Scientist: The target is a NIPSNAP domain-containing protein from Burkholderia: MFIEHRTYTIRPGKTLEYLDLYGRLGWPAHSEHSVCKGHYYSDVGQLCRVVSMWEYESLEDRAKRGAALRADPRWQEVIPQIASLVTDIQSNLLLPSSFWEETRK

The starting minibinder is: SEIDFEEIEDPLDFDILEIALFRLLAESLSPEELIAAYRNFAAMTKEEQRRLFRRMAGNERFREIVRELRGQ

Predicted starting complex, target first:
């Protein structure tokens, strides 16, 4: 199990347009096929950022869920439109810290 | 650093290449044309998609977009 922490930089002035497009068709499709642990956008500090966290069991699980998402008609309608709004993509695969794992027990 | 277009195995690189492709296409295609292109792309096998990215590797604008998306 890992968490994928994704950060998208959105074209200046377009963050709300991105969120509107994603929220209408992208989110229902994405959340049906994958486990979201959080989805946020920046309001203070580094603006034009959309941050999301997704839980996967393995890279194979991520690939399987990604294929299901790409086959979803709702995703197919929205993702090519929002691709032009994204100027930077960062993704980090995260593991829980040992003290966090120990605390949860 | 440079993506190895002959062996696209990193899932993050694959995602970046997909977004780069559709950012490139958005420079000349209408929204309706982009949706149709995405449906064709999504219907490809993984290997067909890799071959498409290999072909795109010769396109300078595509490579510029890839570098931008990687924060380079």
């Amino acid at each position: 199990m890992f968490i994928e922490h994704r950060t998208y930089t959105i074209r200046p002035g377009k963050t709300l347009e991105y969120l509107d497009l994603y929220g209408r068709l992208g989110w229902p499709a994405h959340s049906e096929h994958s486990v979201c642990k959080g989805h946020y956008y920046s309001d203070v500090g580094q603006l034009c950022r959309v941050v999301s966290m997704w839980e996967y069991e393995s890279l194979e699980d991520r690939a399987k869920r990604g294929a299901a998402l790409r086959a979803d008609p709702r995703w197919q309608e929205v993702i090519p439109q929002i691709a032009s709004l994204v100027t930077d993509i960062q993704s980090n695969l995260l593991l829980p810290s040992s003290f966090w794992e120990e605390t949860r027990k | 650093s440079e993506i190895d277009f002959e062996e696209i195995e990193d899932p993050l690189d694959f995602d970046i290449l997909e977004i780069a492709l559709f950012r490139l296409l958005a420079e000349s295609l209408s929204p309706e044309e982009l949706i149709a292109a995405y449906r064709n792309f999504a219907a490809m096998t993984k290997e067909e998609q890799r071959r498409l990215f290999r072909r795109m590797a010769g396109n300078e604008r595509f490579r510029e977009i890839v570098r931008e998306l990687r924060g380079q």

Colleague: All the structures and outcomes here are computed predictions, untested by experiment.

Scientist: What does Glu18Met, in the binder's first helix, do in the opening round?

Colleague: It is computed to be strongly unfavorable. Glu18 forms a salt bridge with the target's Arg70, and with methionine the binder cannot be placed reliably. A neutral side chain cannot supply that charge pairing, which may explain the loss. The starting design remains the parent.

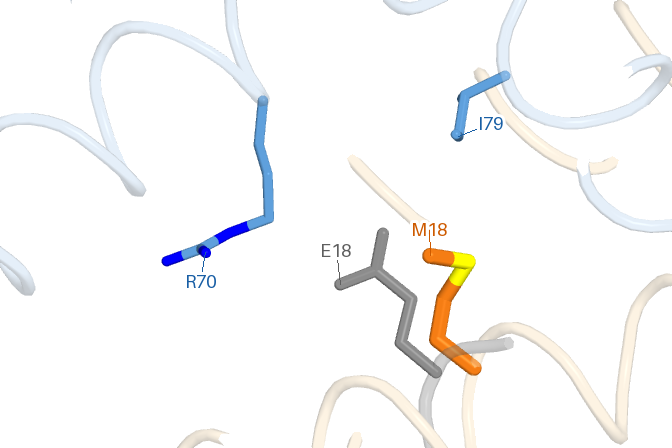
Glu18Met beside target Arg70 and Ile79, with the old side chain gray, the new one orange and target residues blue. Here and below, any dashes link polar atoms that lie close in one sampled model; the text counts only contacts that most of the models share.

Scientist: What about Arg23His, Leu34Met and Leu69Gly, in helices 1, 2 and 4?

Colleague: Together they are computed to be unfavorable, and the pose becomes uncertain. In the parent, Arg23 hydrogen-bonds to the backbone of target Val86, Leu34 grazes target Pro80, and Leu69 lies against target Val86, Thr87 and Ile89. Glycine would give up that last packing, but the blame cannot be assigned to one mutation.

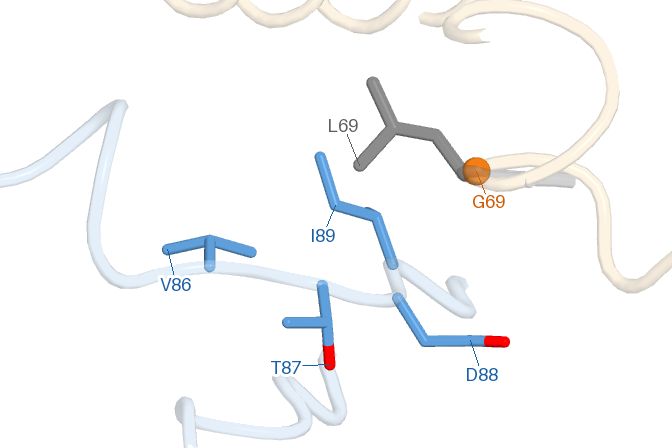
Leu69Gly, overlaid on the parent's pose, with target Val86, Thr87, Asp88 and Ile89.

Scientist: How do Ile19Met, Leu34Ala and Glu60Pro fare, in those same helices?

Colleague: This set is computed to be favorable and becomes the parent. Met19 keeps isoleucine's contacts with target Ala83 and Ile89, while Ala34 settles against target Pro80, perhaps because a small side chain allows a closer approach. Binder position 60 has no lasting contact before or after, and the backbone of binder Gly71 gains a hydrogen bond to target Asp88. The credit belongs to the set.

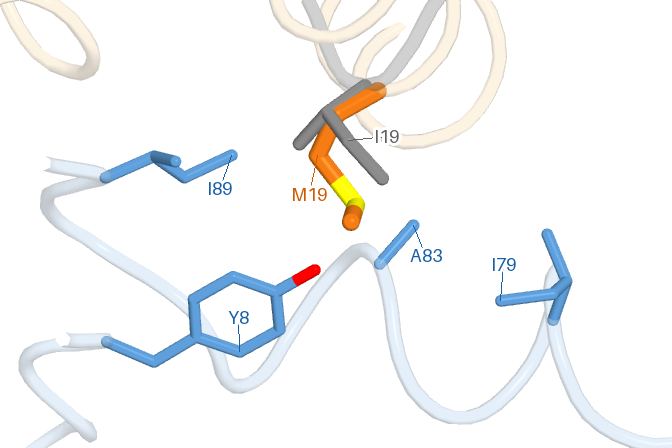
Ile19Met among target Tyr8, Ile79, Ala83 and Ile89.

Scientist: And Ala34Ile on that new parent?

Colleague: Strongly unfavorable, by the computation. Alanine rests on target Pro80, whereas the isoleucine variant has no dependable pose. A branched side chain probably crowds this close approach between helices.

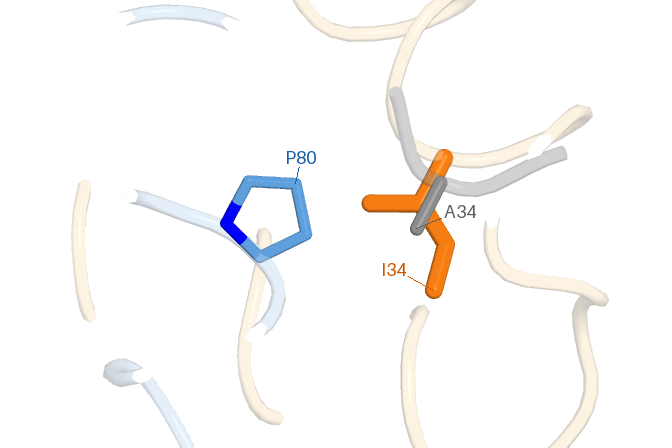
Ala34Ile next to target Pro80.

Scientist: What happens with Arg23His alone?

Colleague: It is computed to be highly unfavorable. Arginine lies against target Ala83 and bonds to the backbone of target Val86. With histidine the binder shifts, putting His23 against target Ala63, and binder Tyr38 loses its hydrogen bond to target Trp75. Histidine may be too short to take over arginine's anchoring role.

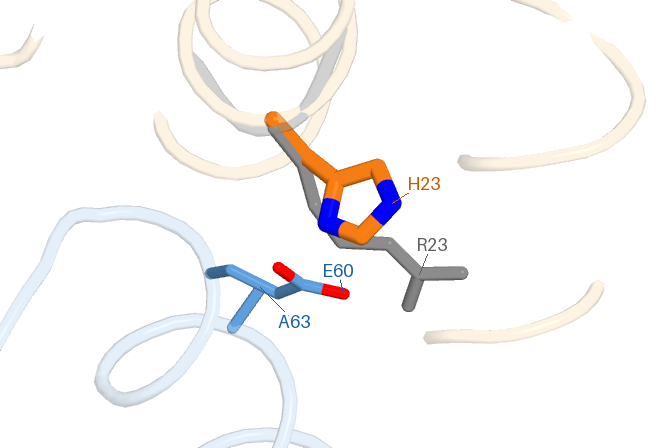
Arg23His near target Glu60 and Ala63, with the old binder overlaid on the new pose.

Scientist: Next door in helix 1, what does Phe22Ala do?

Colleague: That mutation is computed to be favorable and is carried forward. Phenylalanine only brushes target Ala83, but alanine sits against target Ile79. Binder Met19 now reaches target Tyr8 and Ile79, and binder Ala26 meets target Pro80. Removing the ring seems to let the helix nestle closer, outweighing the loss of binder Tyr38's hydrogen bond to target Trp75.

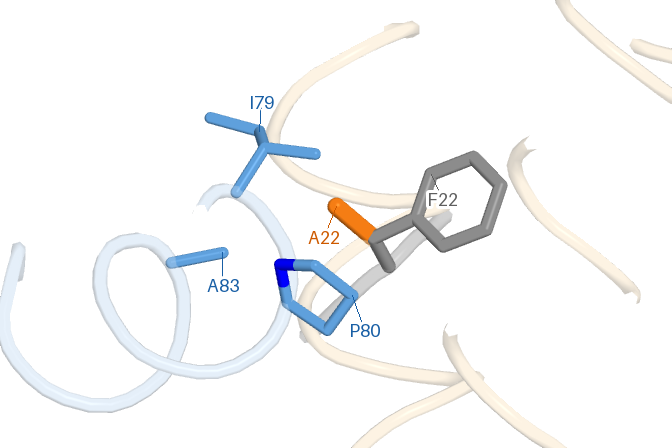
Phe22Ala with target Ile79, Pro80 and Ala83.

Scientist: Suppose Asp15Trp and Arg23Phe in helix 1 come with Arg39Phe in helix 2?

Colleague: The computed effect is strongly unfavorable, with no reliable placement. The parent's Asp15 pairs with target Arg62, while its Arg23 and Arg39 hydrogen-bond to the target's Val86 backbone and Gln76, respectively. The aromatic replacements probably sacrifice these polar links while adding bulk.

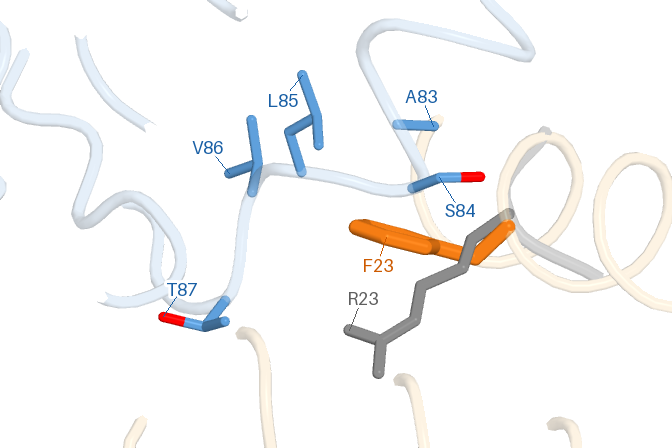
Arg23Phe, superimposed on the parent's pose, beside target Ala83 through Thr87.

Scientist: How about Arg23Leu with Gly71Tyr, in the loop at the binder's end?

Colleague: This pair is computed to be very unfavorable. Leu23 still touches target Ala83 but cannot hydrogen-bond to target Val86. Tyr71 lies on target Ser91 in place of glycine's backbone bond to target Asp88. Binder Asp15 gains a salt bridge to target Arg70, while binder Leu12 and Met19 leave target Ser91 and Tyr8. The lost hydrogen bonds may help hold the parent in register.

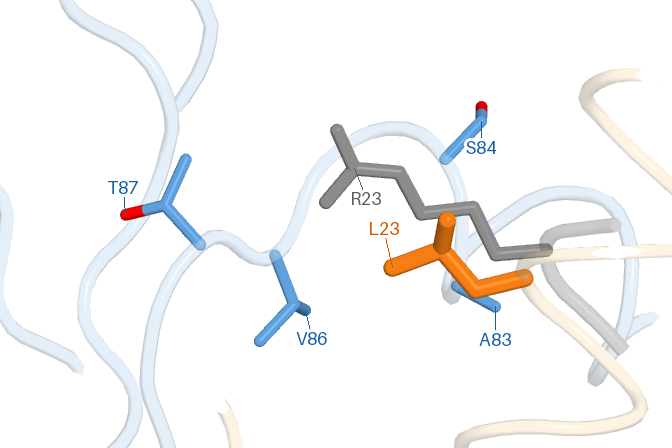
Arg23Leu with target Ala83, Ser84, Val86 and Thr87.

Scientist: What comes of Ala22Leu and Arg23Ala, plus Ile35Leu in helix 2?

Colleague: They are computed to be strongly unfavorable, leaving no trustworthy pose. In the parent, these positions touch target Ile79, Ala83 and Glu77, respectively. Renewed bulk at 22 and the loss of arginine's hydrogen bond are both plausible causes.

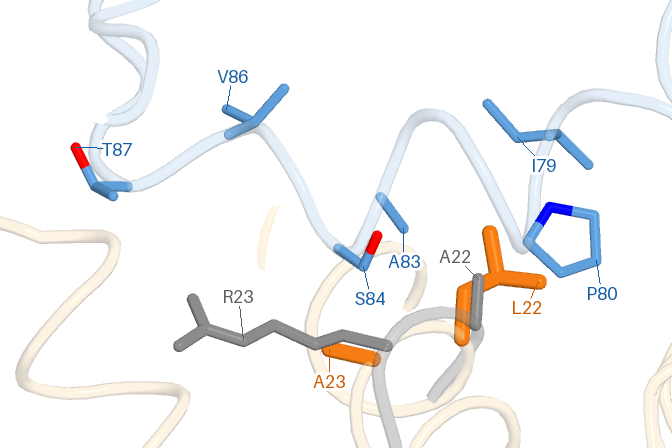
Ala22Leu and Arg23Ala near target Ile79, Pro80, Ala83 and Val86.

Scientist: And Ala36Glu in the binder's helix 2, with Leu69Val and Arg70Leu in its helix 4?

Colleague: The prediction is highly unfavorable. Binder position 36 still has no steady contact, and position 70 still only skims target Asp88. Val69 keeps the backbone pairing and packing with target Ile89 but loses target Val86 and Thr87, possibly through its shorter reach. The binder's Met19, Ala22 and Ala26 also come away from target Tyr8, Ile79 and Pro80.

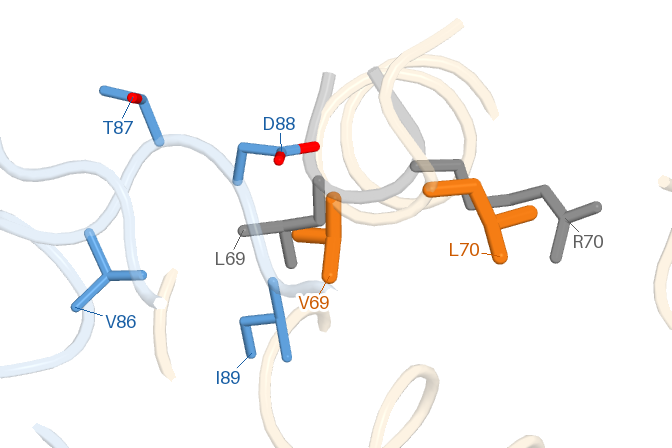
Binder Leu69Val and Arg70Leu along target Val86 through Ile89.

Scientist: What is the outcome for Ile35Ala with Leu69Tyr?

Colleague: The pair is computed to be favorable, giving a new parent. Ala35 still touches target Glu77. Tyr69 preserves leucine's packing on target Val86, Thr87 and Ile89 and the backbone pairing with Ile89, and adds a hydrogen bond to the backbone of target Ala83. Binder Arg23 also gains contact with target Ser84. A ring tipped with a hydroxyl plausibly suits this site, although neither mutation is tested alone.

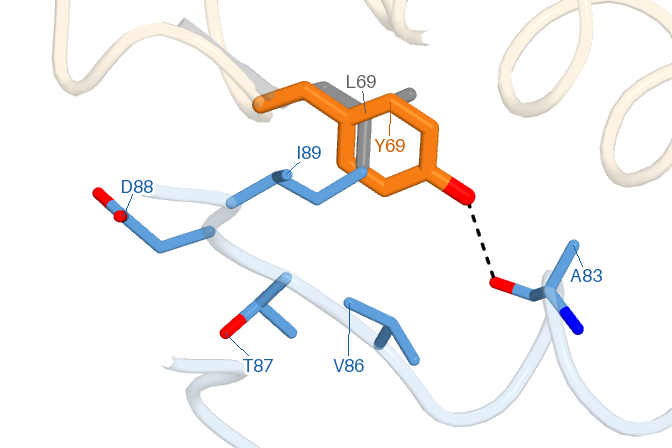
Leu69Tyr with target Ala83 and Val86 through Ile89.

Scientist: Where do Ala34Leu and Tyr69Val lead?

Colleague: To a result computed to be strongly unfavorable. The parent has Ala34 against target Pro80 and Tyr69 bonded to target Ala83, but the variant's pose is too uncertain to compare. Crowding at 34 and lost reach at 69 could both contribute.

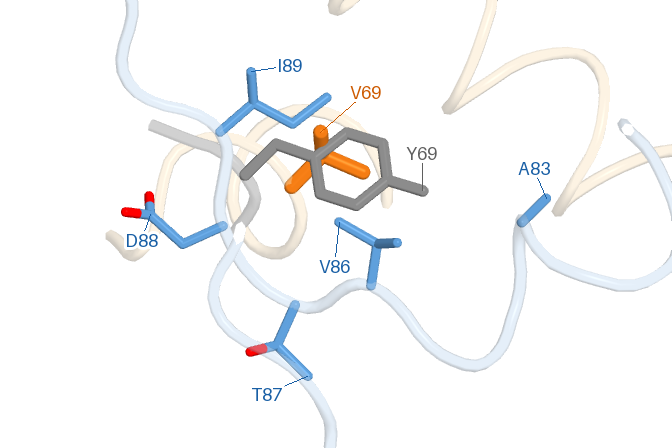
Tyr69Val beside target Ala83, Val86, Thr87 and Ile89.

Scientist: What about Glu18Met together with Ala42Met in helix 2?

Colleague: That is computed to be unfavorable. Both positions touch target Arg70 before and after, but Glu18's salt bridge disappears. Binder Tyr38 also trades target Trp75 for Pro80. Taken with the opening round, this suggests that nonpolar contact is a poor substitute for the acid at 18.

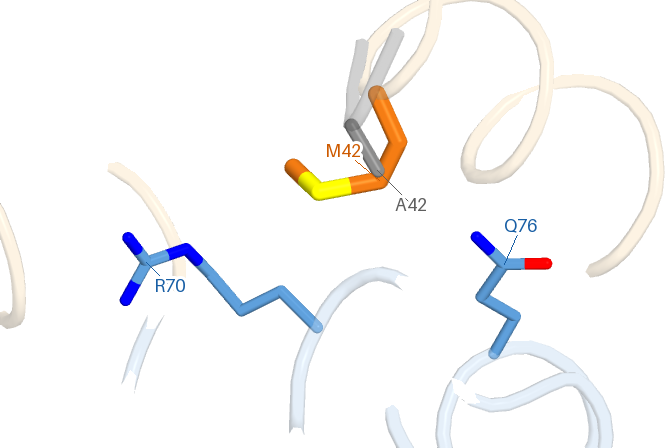
Ala42Met near target Arg70 and Gln76.

Scientist: How does Ala34Tyr do?

Colleague: Its computed effect is very unfavorable. Tyrosine keeps the contact with target Pro80 and adds a hydrogen bond to the backbone of target Gln76, and binder Asp15 gains a salt bridge to target Arg6. However, binder Arg23 loses target Ser84 and its bond to Val86, and binder Met19 loses target Tyr8. Accommodating the ring apparently disturbs more valuable contacts than it creates.

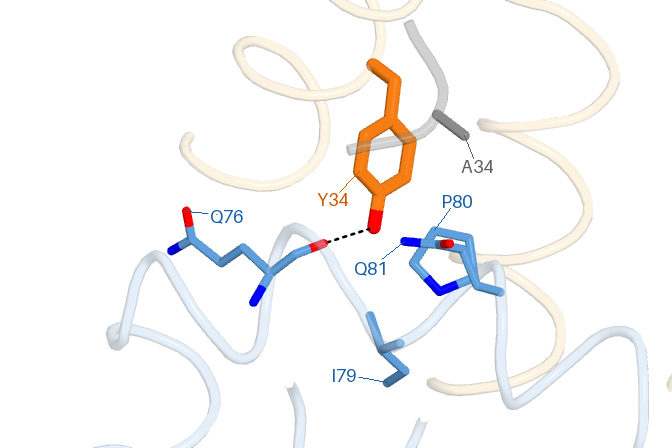
Ala34Tyr among target Gln76, Ile79, Pro80 and Gln81.

Scientist: And Pro11Phe, early in helix 1, with Tyr69Val?

Colleague: The combination is computed to be unfavorable. Proline hardly reaches target Leu59 and Arg62, while phenylalanine lies against both, along with target Ser91 and Leu93. Val69, though, gives up the bond to target Ala83 and the packing on target Val86 and Thr87, and binder Glu68 also leaves Thr87. Those losses may mask any benefit from Phe11.

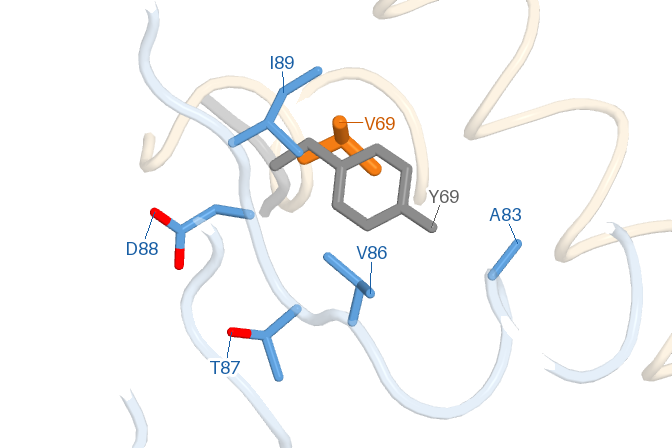
Tyr69Val with target Ala83 and Val86 through Ile89.

Scientist: What does Pro31Lys do in helix 2?

Colleague: It is computed to be about neutral, so the parent stays. Lysine rests against target Gln81, which proline only grazes, but the extra contact seems to add little.

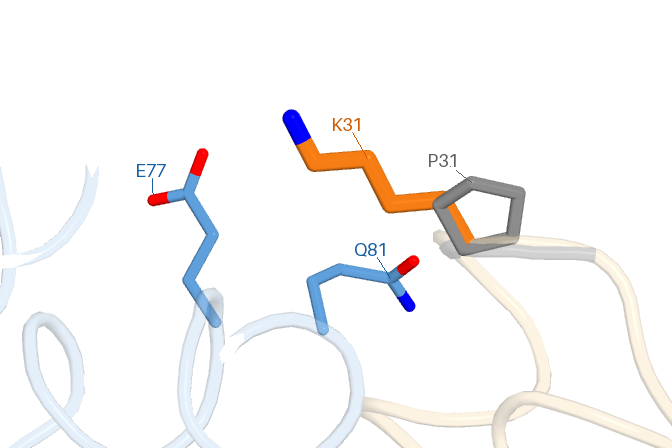
Pro31Lys near target Glu77 and Gln81.

Scientist: And Ala26Glu in helix 1?

Colleague: Strongly unfavorable is the computed verdict. Ala26 sits on target Pro80, and with glutamate no convincing pose emerges. A longer, charged side chain probably fits badly against that nonpolar ring, where it would have to shed water.

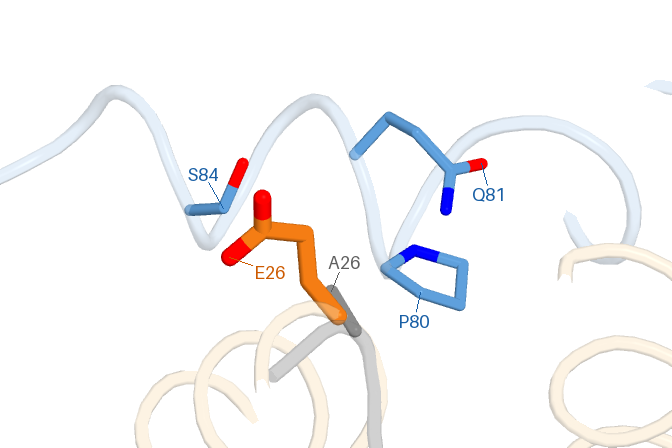
Ala26Glu, overlaid on the parent's pose, with target Pro80, Gln81 and Ser84.

Scientist: How do Phe14Ile and Asp15Leu fare in the same helix?

Colleague: They are computed to make little difference and are not kept. Ile14 loses phenylalanine's faint touch on target Arg70. Leu15 lies against target Arg6, giving up aspartate's salt bridge to target Arg62 but also its repulsion from target Glu4. Binder Lys46 is no longer close to the like charge of target Arg70, either. These effects may roughly cancel.

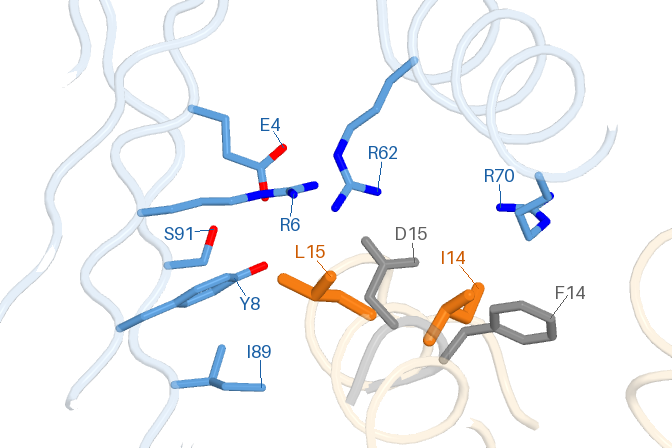
Asp15Leu and Phe14Ile with target residues including Glu4, Arg6, Arg62 and Arg70.

Scientist: What about Glu18Asp with Arg23Tyr?

Colleague: The computed outcome is roughly neutral, and the parent is retained. Asp18 keeps the salt bridge to target Arg70, though not glutamate's packing. Tyr23 still lies on target Ala83 and Ser84, and hydrogen-bonds to target Arg11 instead of the Val86 backbone. Each replacement seems to preserve much of the original's role.

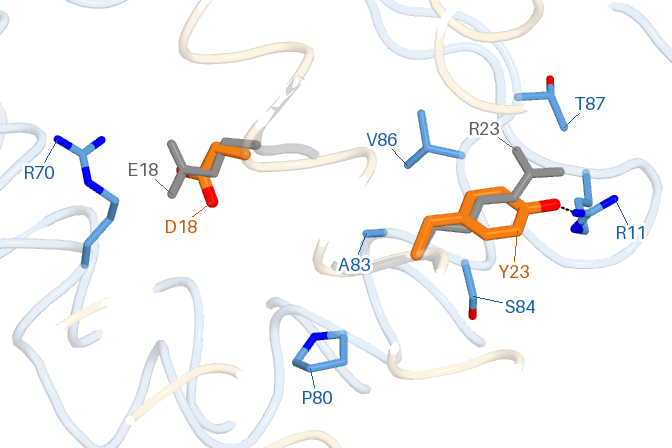
Arg23Tyr and Glu18Asp with target residues including Arg11, Arg70, Ala83 and Ser84.

Scientist: Which design comes out best overall?

Colleague: The one carrying Ile19Met, Phe22Ala, Leu34Ala, Ile35Ala, Glu60Pro and Leu69Tyr. It is computed to be far more favorable than the start, with a confidently predicted interface. Its sequence is: SEIDFEEIEDPLDFDILEMALARLLAESLSPEEAAAAYRNFAAMTKEEQRRLFRRMAGNPRFREIVREYRGQ

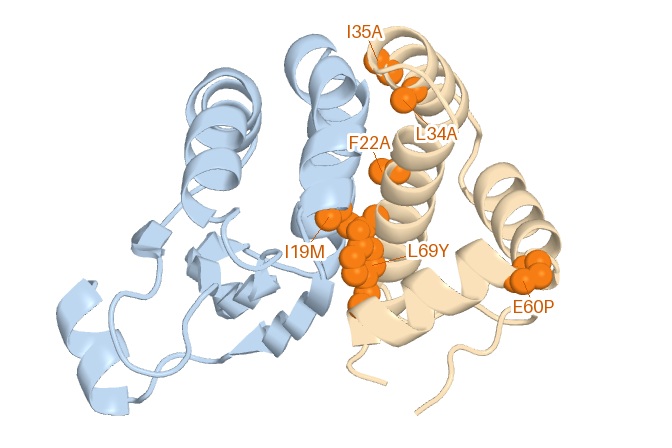
The final complex, with the target pale blue, the binder pale orange and side chains that differ from the start as orange spheres.

Scientist: So what does this target want from a binder?

Colleague: The predictions favor small side chains facing the target helix around Ile79 and Pro80, with alanine at binder positions 22, 26 and 34. Beside them, binder Met19 supplies nonpolar packing against target Tyr8, Ala83 and Ile89. Binder Tyr38 covers target Trp75, Gln76 and Ile79, though it is never varied.

Around that patch, they favor polar anchors. Binder position 18 does best with an acid facing target Arg70. Position 23 suits a long hydrogen-bond donor, either arginine reaching the target's Val86 backbone or, alongside Asp18, tyrosine reaching target Arg11. At binder position 69, tyrosine appears well suited to covering target Val86, Thr87 and Ile89 while bonding to the Ala83 backbone. Binder positions 14, 15 and 31 tolerate some change.

The predictions argue against bulk at binder positions 22 and 34, glutamate at 26, methionine at 18, shorter or purely nonpolar side chains at 23, and valine or glycine at 69, though several of these lessons rest on combined mutations. Added contacts seem to be favored only when the close helix packing and its anchors survive.